A minibinder and its interface with a SocA-like Panacea domain

We begin with a 66-residue minibinder of four helices, all of which touch the target, an antitoxin SocA-like Panacea domain-containing protein. Every structure and binding effect here is computed, not measured, and may be mistaken.

The target sequence: MHLPSKKSLNFSYPVERGLQRFRELIIYISDKSKDDPDFGSVKLNKILYFADFIAYERFGVPLTGMVYQKLTNGPAPRALLPVRAELIEEGAIRLESVPTFSFVQLRTVALRKAITDLFFADEISLVDEIIADLSGHNATDVSLRSHDLRWKAVQLNDPIPYDFIYLDTNQLTDDDIRRSKELAGEFGWR

The starting binder: MSEAERIVEVFRKLMEEAKDDPEALAEVAQGIAKLVSRSSDIAEAFFRLMRDSDLGRRFQEWLERQ

Predicted structure:
Amino acid sequence: MHLPSKKSLNFSYPVERGLQRFRELIIYISDKSKDDPDFGSVKLNKILYFADFIAYERFGVPLTGMVYQKLTNGPAPRALLPVRAELIEEGAIRLESVPTFSFVQLRTVALRKAITDLFFADEISLVDEIIADLSGHNATDVSLRSHDLRWKAVQLNDPIPYDFIYLDTNQLTDDDIRRSKELAGEFGWR
Amino acid sequence: MSEAERIVEVFRKLMEEAKDDPEALAEVAQGIAKLVSRSSDIAEAFFRLMRDSDLGRRFQEWLERQ
Repeated sequence: MHLPSKKSLNFSYPVERGLQRFRELIIYISDKSKDDPDFGSVKLNKILYFADFIAYERFGVPLTGMVYQKLTNGPAPRALLPVRAELIEEGAIRLESVPTFSFVQLRTVALRKAITDLFFADEISLVDEIIADLSGHNATDVSLRSHDLRWKAVQLNDPIPYDFIYLDTNQLTDDDIRRSKELAGEFGWR
Repeated sequence: MSEAERIVEVFRKLMEEAKDDPEALAEVAQGIAKLVSRSSDIAEAFFRLMRDSDLGRRFQEWLERQ
């Protein structure tokens, strides 16, 4: 029986057409969120983050595999600014500054429909689920929901490994325990 | 320092912050056990670097009880 294991951290994850999927997800999320008054850059980043990390946990492969880093206001894709600049130049989106009571919100506004053929139906359903779940929550509420072991484990400005989704496990299986004990023995611990 | 060794330092820090609360330490231990079961590189670094430490001994005792 072969027991596969990973050799290193997965701060990024190779996904076929991952950059294309990331670009279209920005457009898709922005279009779907156009009537959400709390939809700014922080919420966009959170939706992208949850989409990728929950897809990794649920499907074994993230949607885009982009690198996310820990910032003061939450996780954010490292590629957001250059990709958004390219999408603006192509006429796919625009940015809109909207004053709120306590800050200026930077909104990404879709100018075309996303090309969803890049995604399987269950992948789009996951994104829709996340958008719906976060609807009606402001950026502060969304940030507070991400304060857990996988968040505590990362230093500010550092990339967030995809496997850290598992730090907040509710269950160790018997196989997890057996494997951990096997590895402890293999590396000379007992 | 390898990436796996950097992750072990993160694990050590999480355990250190939880060391005076046995229930909190057990929650951290569960997360660490899950991650080591998924990655032999992280497991190797963790078990080798933590072997002779007080926190490593506490993790070992916890694991044996599971």

The binder's first helix lies against target residues L9, F11, A153 and F164, while its second meets L167, L172 and D176. The third runs from the target's N-terminal loop to a hydrophobic patch formed by L183, A184, F187 and W189. The fourth also reaches target W189, along with L172, I177 and K181. We make each replacement on the best design so far, which we call the working design.

Our first step is E44Q, and the binder is predicted to bind about as before. In the third helix, glutamate and glutamine both rest against target F187. The two are similar in size, so the charge seems to matter little. We keep the glutamate.

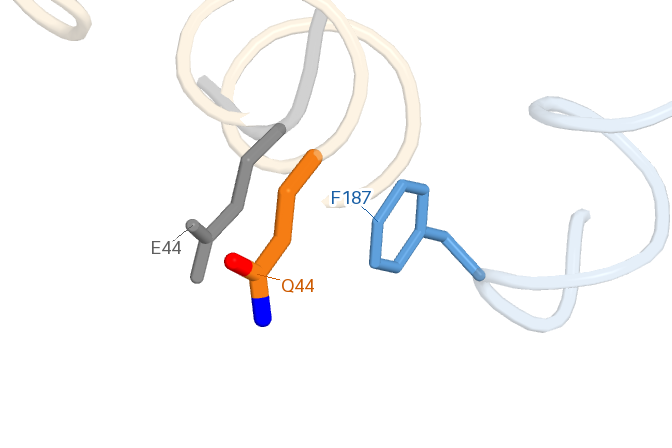
E44Q beside target F187, with the old side chain in gray, the new one in orange and target residues in blue. Only one of the repeated predictions is pictured each time, with dashes for its possible hydrogen bonds; the discussion ignores those that don't recur across predictions.

With G31K, the predicted affinity falls. This second-helix glycine only grazes target L167. Lysine reaches target L149 and L167, hydrogen-bonds to the L167 backbone and forms a salt bridge with D168. Those gains do not explain the result, though confining a long, charged side chain may cost more than they return. Glycine stays.

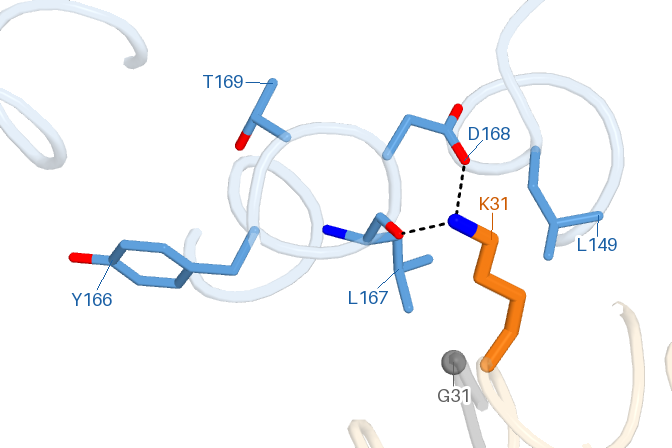
G31K among target L149, L167 and D168.

Our calculations indicate that Q60W is roughly neutral toward complex formation. The fourth-helix glutamine already touches target W189, and tryptophan adds A184 and R190. Meanwhile binder F59 loses its contact with W189, which may offset the gain. The working design is unchanged.

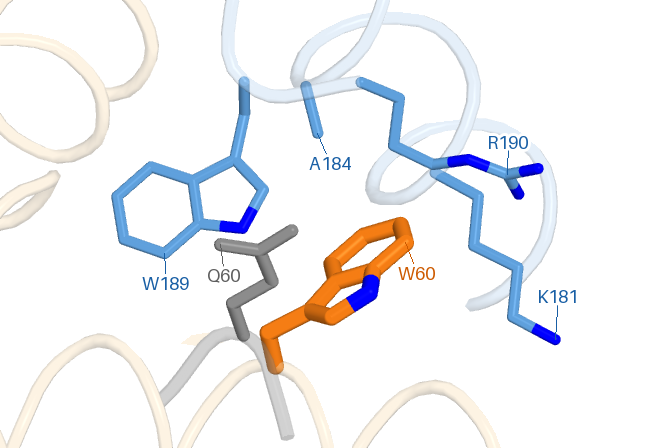
Q60W near target A184, W189 and R190.

Next comes A43V, and the binder is expected to bind less readily. Alanine in the third helix sits against target L183, whereas valine meets F187, and binder F47 loses target L183 and A184. The branched side chain probably crowds a close fit, so we keep alanine.

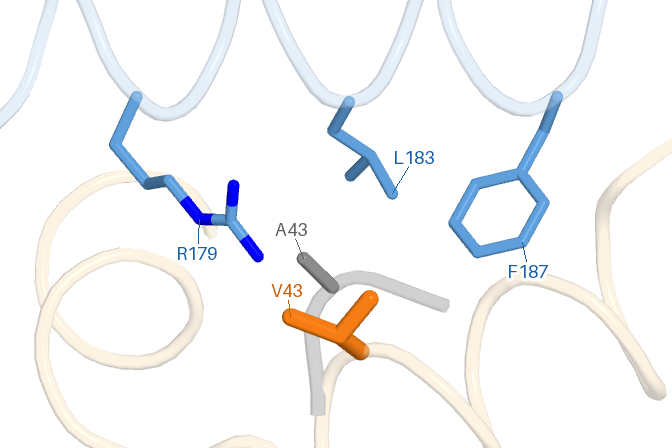
A43V with target R179, L183 and F187.

With W62N, the computed affinity drops. Tryptophan in the fourth helix covers target L172, while asparagine finds no lasting partner. Binder Q66 picks up L172, but apparently cannot stand in for a broad hydrophobic ring. Tryptophan remains.

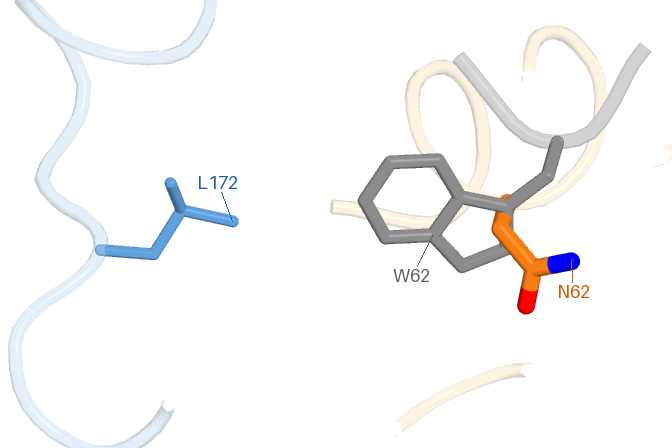
W62N beside target L172.

The calculations indicate that E3L favors complex formation. Glutamate in the first helix touches only target F11; leucine keeps that contact and adds L9, D158 and P159. A nonpolar side chain plausibly suits this largely hydrophobic cluster, and it removes a negative charge near target D158. Binder R6 also gains contact with target Q155. We carry E3L into the working design.

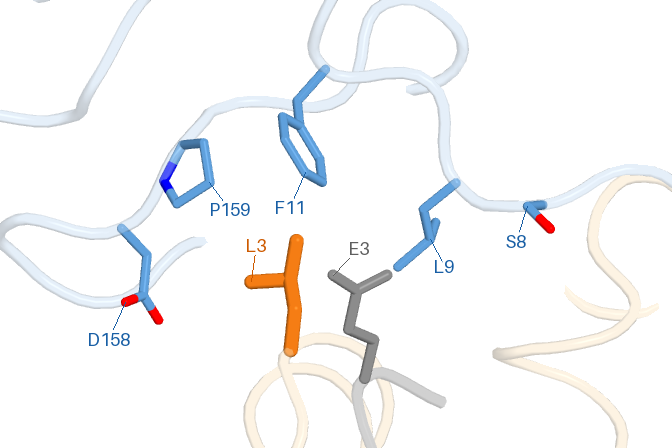
E3L among target L9, F11, D158 and P159.

Now we combine R6I, R38D and R51K, and the binder is predicted to bind far less readily. In the first helix, isoleucine gives up R6's contacts with target Q155 and its salt bridge to D158. In the second, R38's salt bridge to target D176 becomes a meeting of two negative charges. In the loop, K51 keeps target W189 but loses G188 and a hydrogen bond to the F187 backbone. Binder L3 also loses much of its cluster. The broken charge pairs are likely culprits, although this step cannot separate the replacements. We keep none.

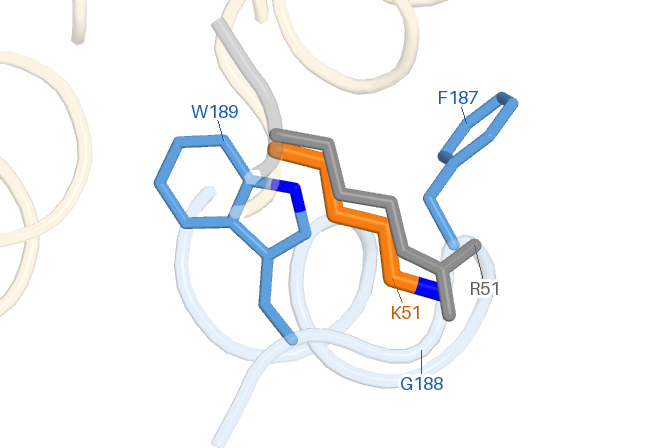
R51K near target F187, G188 and W189.

With Q60L, the modelled affinity falls. Leucine lies against target W189 just as glutamine does, so its own contacts offer no explanation. Elsewhere, binder K34 loses packing against target L167, and binder R51 against target G188. Since tryptophan brings no gain here either, extra hydrophobic surface seems unhelpful, and glutamine stays.

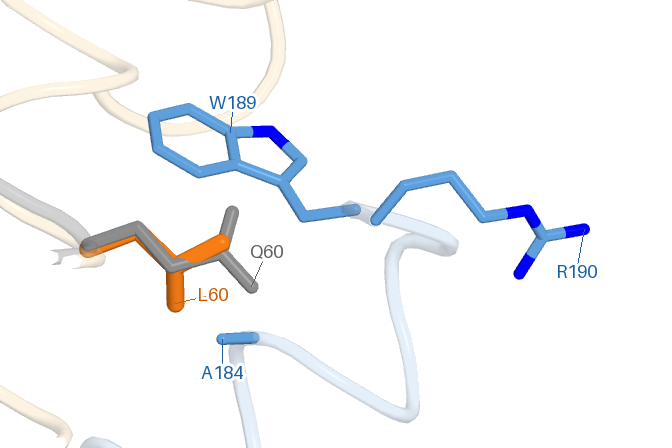
Q60L near target A184, W189 and R190.

Our calculations indicate that A43E strongly disfavors complex formation. Glutamate leaves target L183 for a salt bridge with target K6, and binder E44 loses target F187. Taken with the valine result, this suggests that the site suits a small nonpolar residue, and that a new charge pair cannot repay the disturbed fit. We retain alanine.

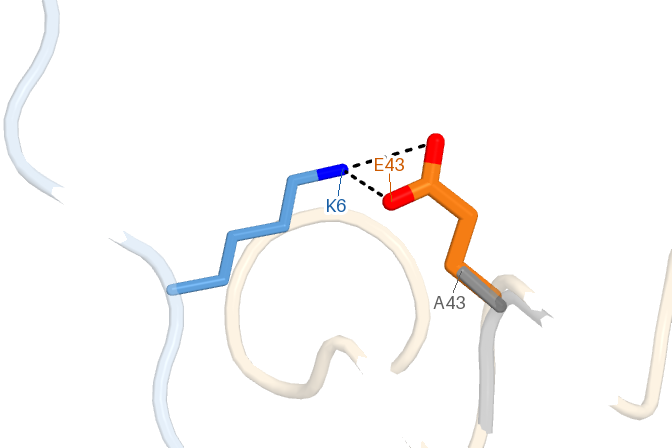
A43E and target K6, with the old binder laid onto the new pose.

We try A33L, and the binder is expected to bind less readily. Alanine in the second helix makes a backbone hydrogen bond to target S180. Leucine touches target L172 and S180 but lacks that bond, perhaps because its bulk prevents a close approach. This alanine stays too.

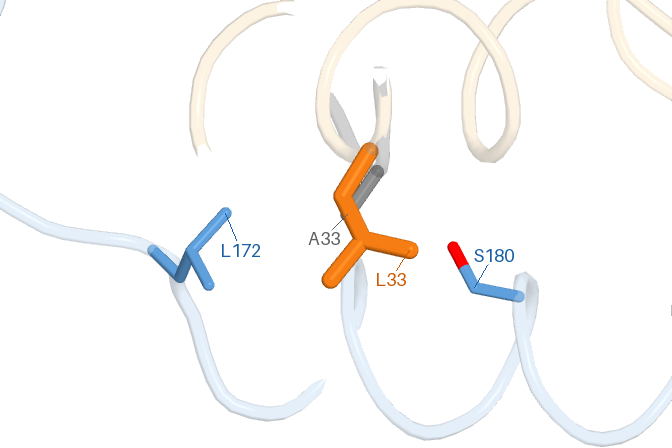
A33L with target L172 and S180.

With E44W, L63Q and Q66Y together, the predicted affinity falls sharply. Tryptophan keeps the contact with target F187, and the terminal tyrosine keeps target I177 while adding a backbone hydrogen bond to K181. In the fourth helix, however, L63 fits against target S180 and K181, where glutamine only skims the surface. Losing that leucine is a plausible cause, but it is not tested alone. We discard all three.

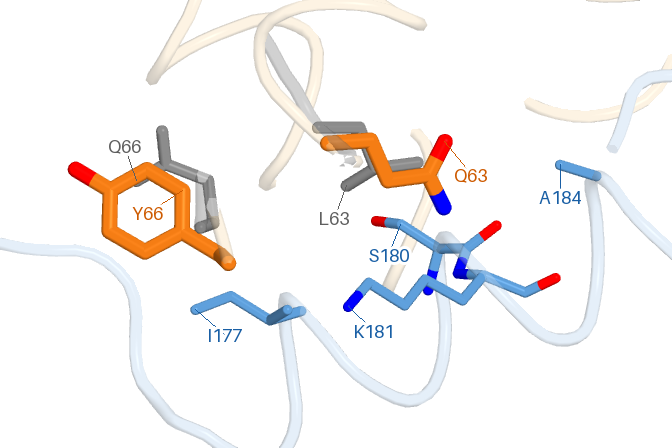
L63Q and Q66Y along target I177, S180, K181 and A184.

The calculations indicate that F46I disfavors complex formation. Phenylalanine in the third helix reaches target W189, while the shorter isoleucine holds no persistent contact. The binder shifts, and its L3 comes away from target F11, D158 and P159. The aromatic ring may therefore help set the whole pose, and we keep it.

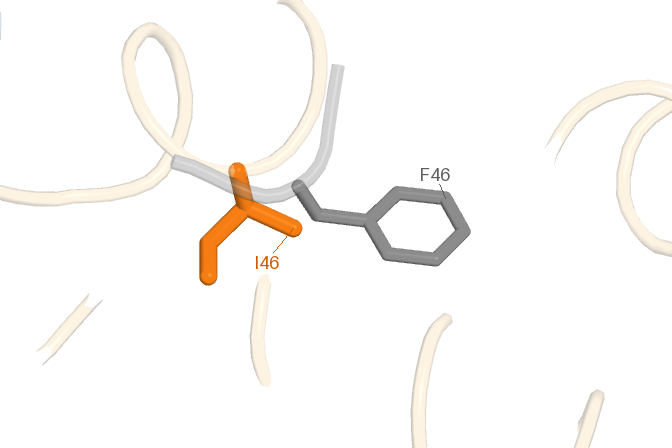
F46I, with the old binder laid onto the new pose.

We then introduce E44Y, M50Y and E64Y, and the binder is predicted to bind more readily. Position 44 still meets target F187, and the loop tyrosine at 50 touches target W189 less than methionine does. In the fourth helix, Y64 settles against target K181, which glutamate hardly reaches. A ring lying along lysine's hydrocarbon stem could help, as could binder W62's new contact with target I177, but no single replacement can take the credit. All three join the working design.

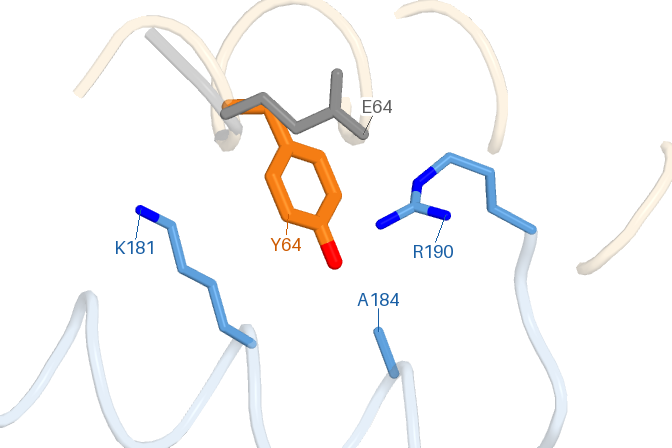
E64Y near target K181, A184 and R190.

With S39Q, Y44D and R51K, the computed affinity stays about where it was. The loop serine only brushes target K7 and L9, whereas glutamine hydrogen-bonds to target D163. Aspartate largely lets go of target F187, and lysine preserves arginine's contacts with target G188 and W189. Gains and losses may cancel, or each may be small. We leave the working design as it is.

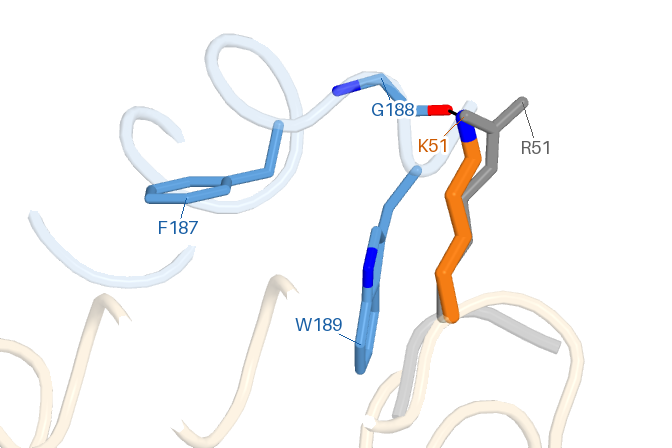
R51K beside target F187, G188 and W189.

Our calculations indicate that V10A is about neutral toward complex formation. Valine in the first helix touches target A153 and Q155, and alanine keeps only A153. The extra reach appears dispensable, but with nothing gained we keep valine.

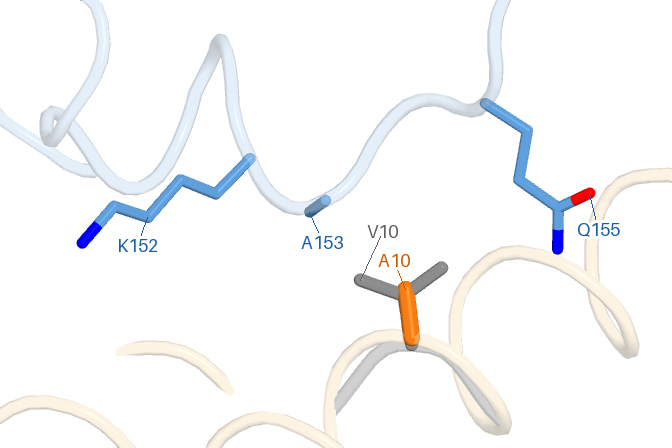
V10A with target K152, A153 and Q155.

The best design overall carries E3L, E44Y, M50Y and E64Y. It is predicted to bind far better than the starting design, and its interface is modelled with confidence.

Its sequence: MSLAERIVEVFRKLMEEAKDDPEALAEVAQGIAKLVSRSSDIAYAFFRLYRDSDLGRRFQEWLYRQ

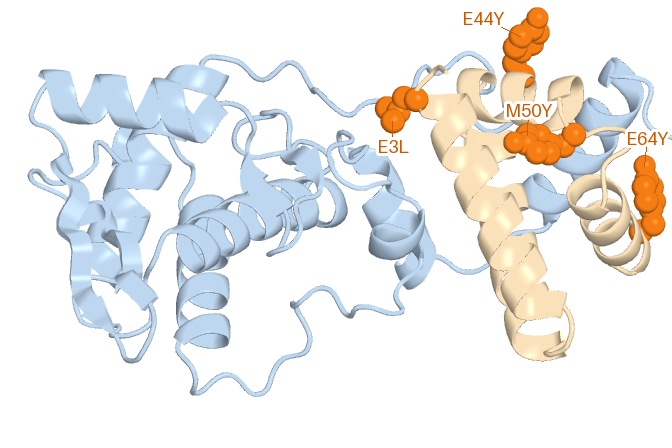
The final complex, with the target in pale blue, the binder in pale orange and the side chains that differ from the start as orange spheres.

So what does this target want? The predictions favor hydrophobic side chains at several separate sites: leucine at binder position 3 for the target's L9, F11 and P159, phenylalanine at 46 for target W189, and tryptophan at 62 for target L172. Binder F47 spans the patch from target L183 to W189, though we never vary it. On the less certain evidence of grouped replacements, the predictions also favor leucine at 63, arginines at 6 and 38 facing target D158 and D176, and the set of tyrosines at 44, 50 and 64. Binder positions 10 and 44 look comparatively tolerant.

Where the surfaces come close, the predictions favor keeping the binder's small residues, glycine at 31 and alanine at 33 and 43. They argue against bulk or charge at those positions, even when it brings a new salt bridge, and against leucine at 60, giving up the aromatic rings at 46 and 62, and probably placing an acidic side chain opposite target D176.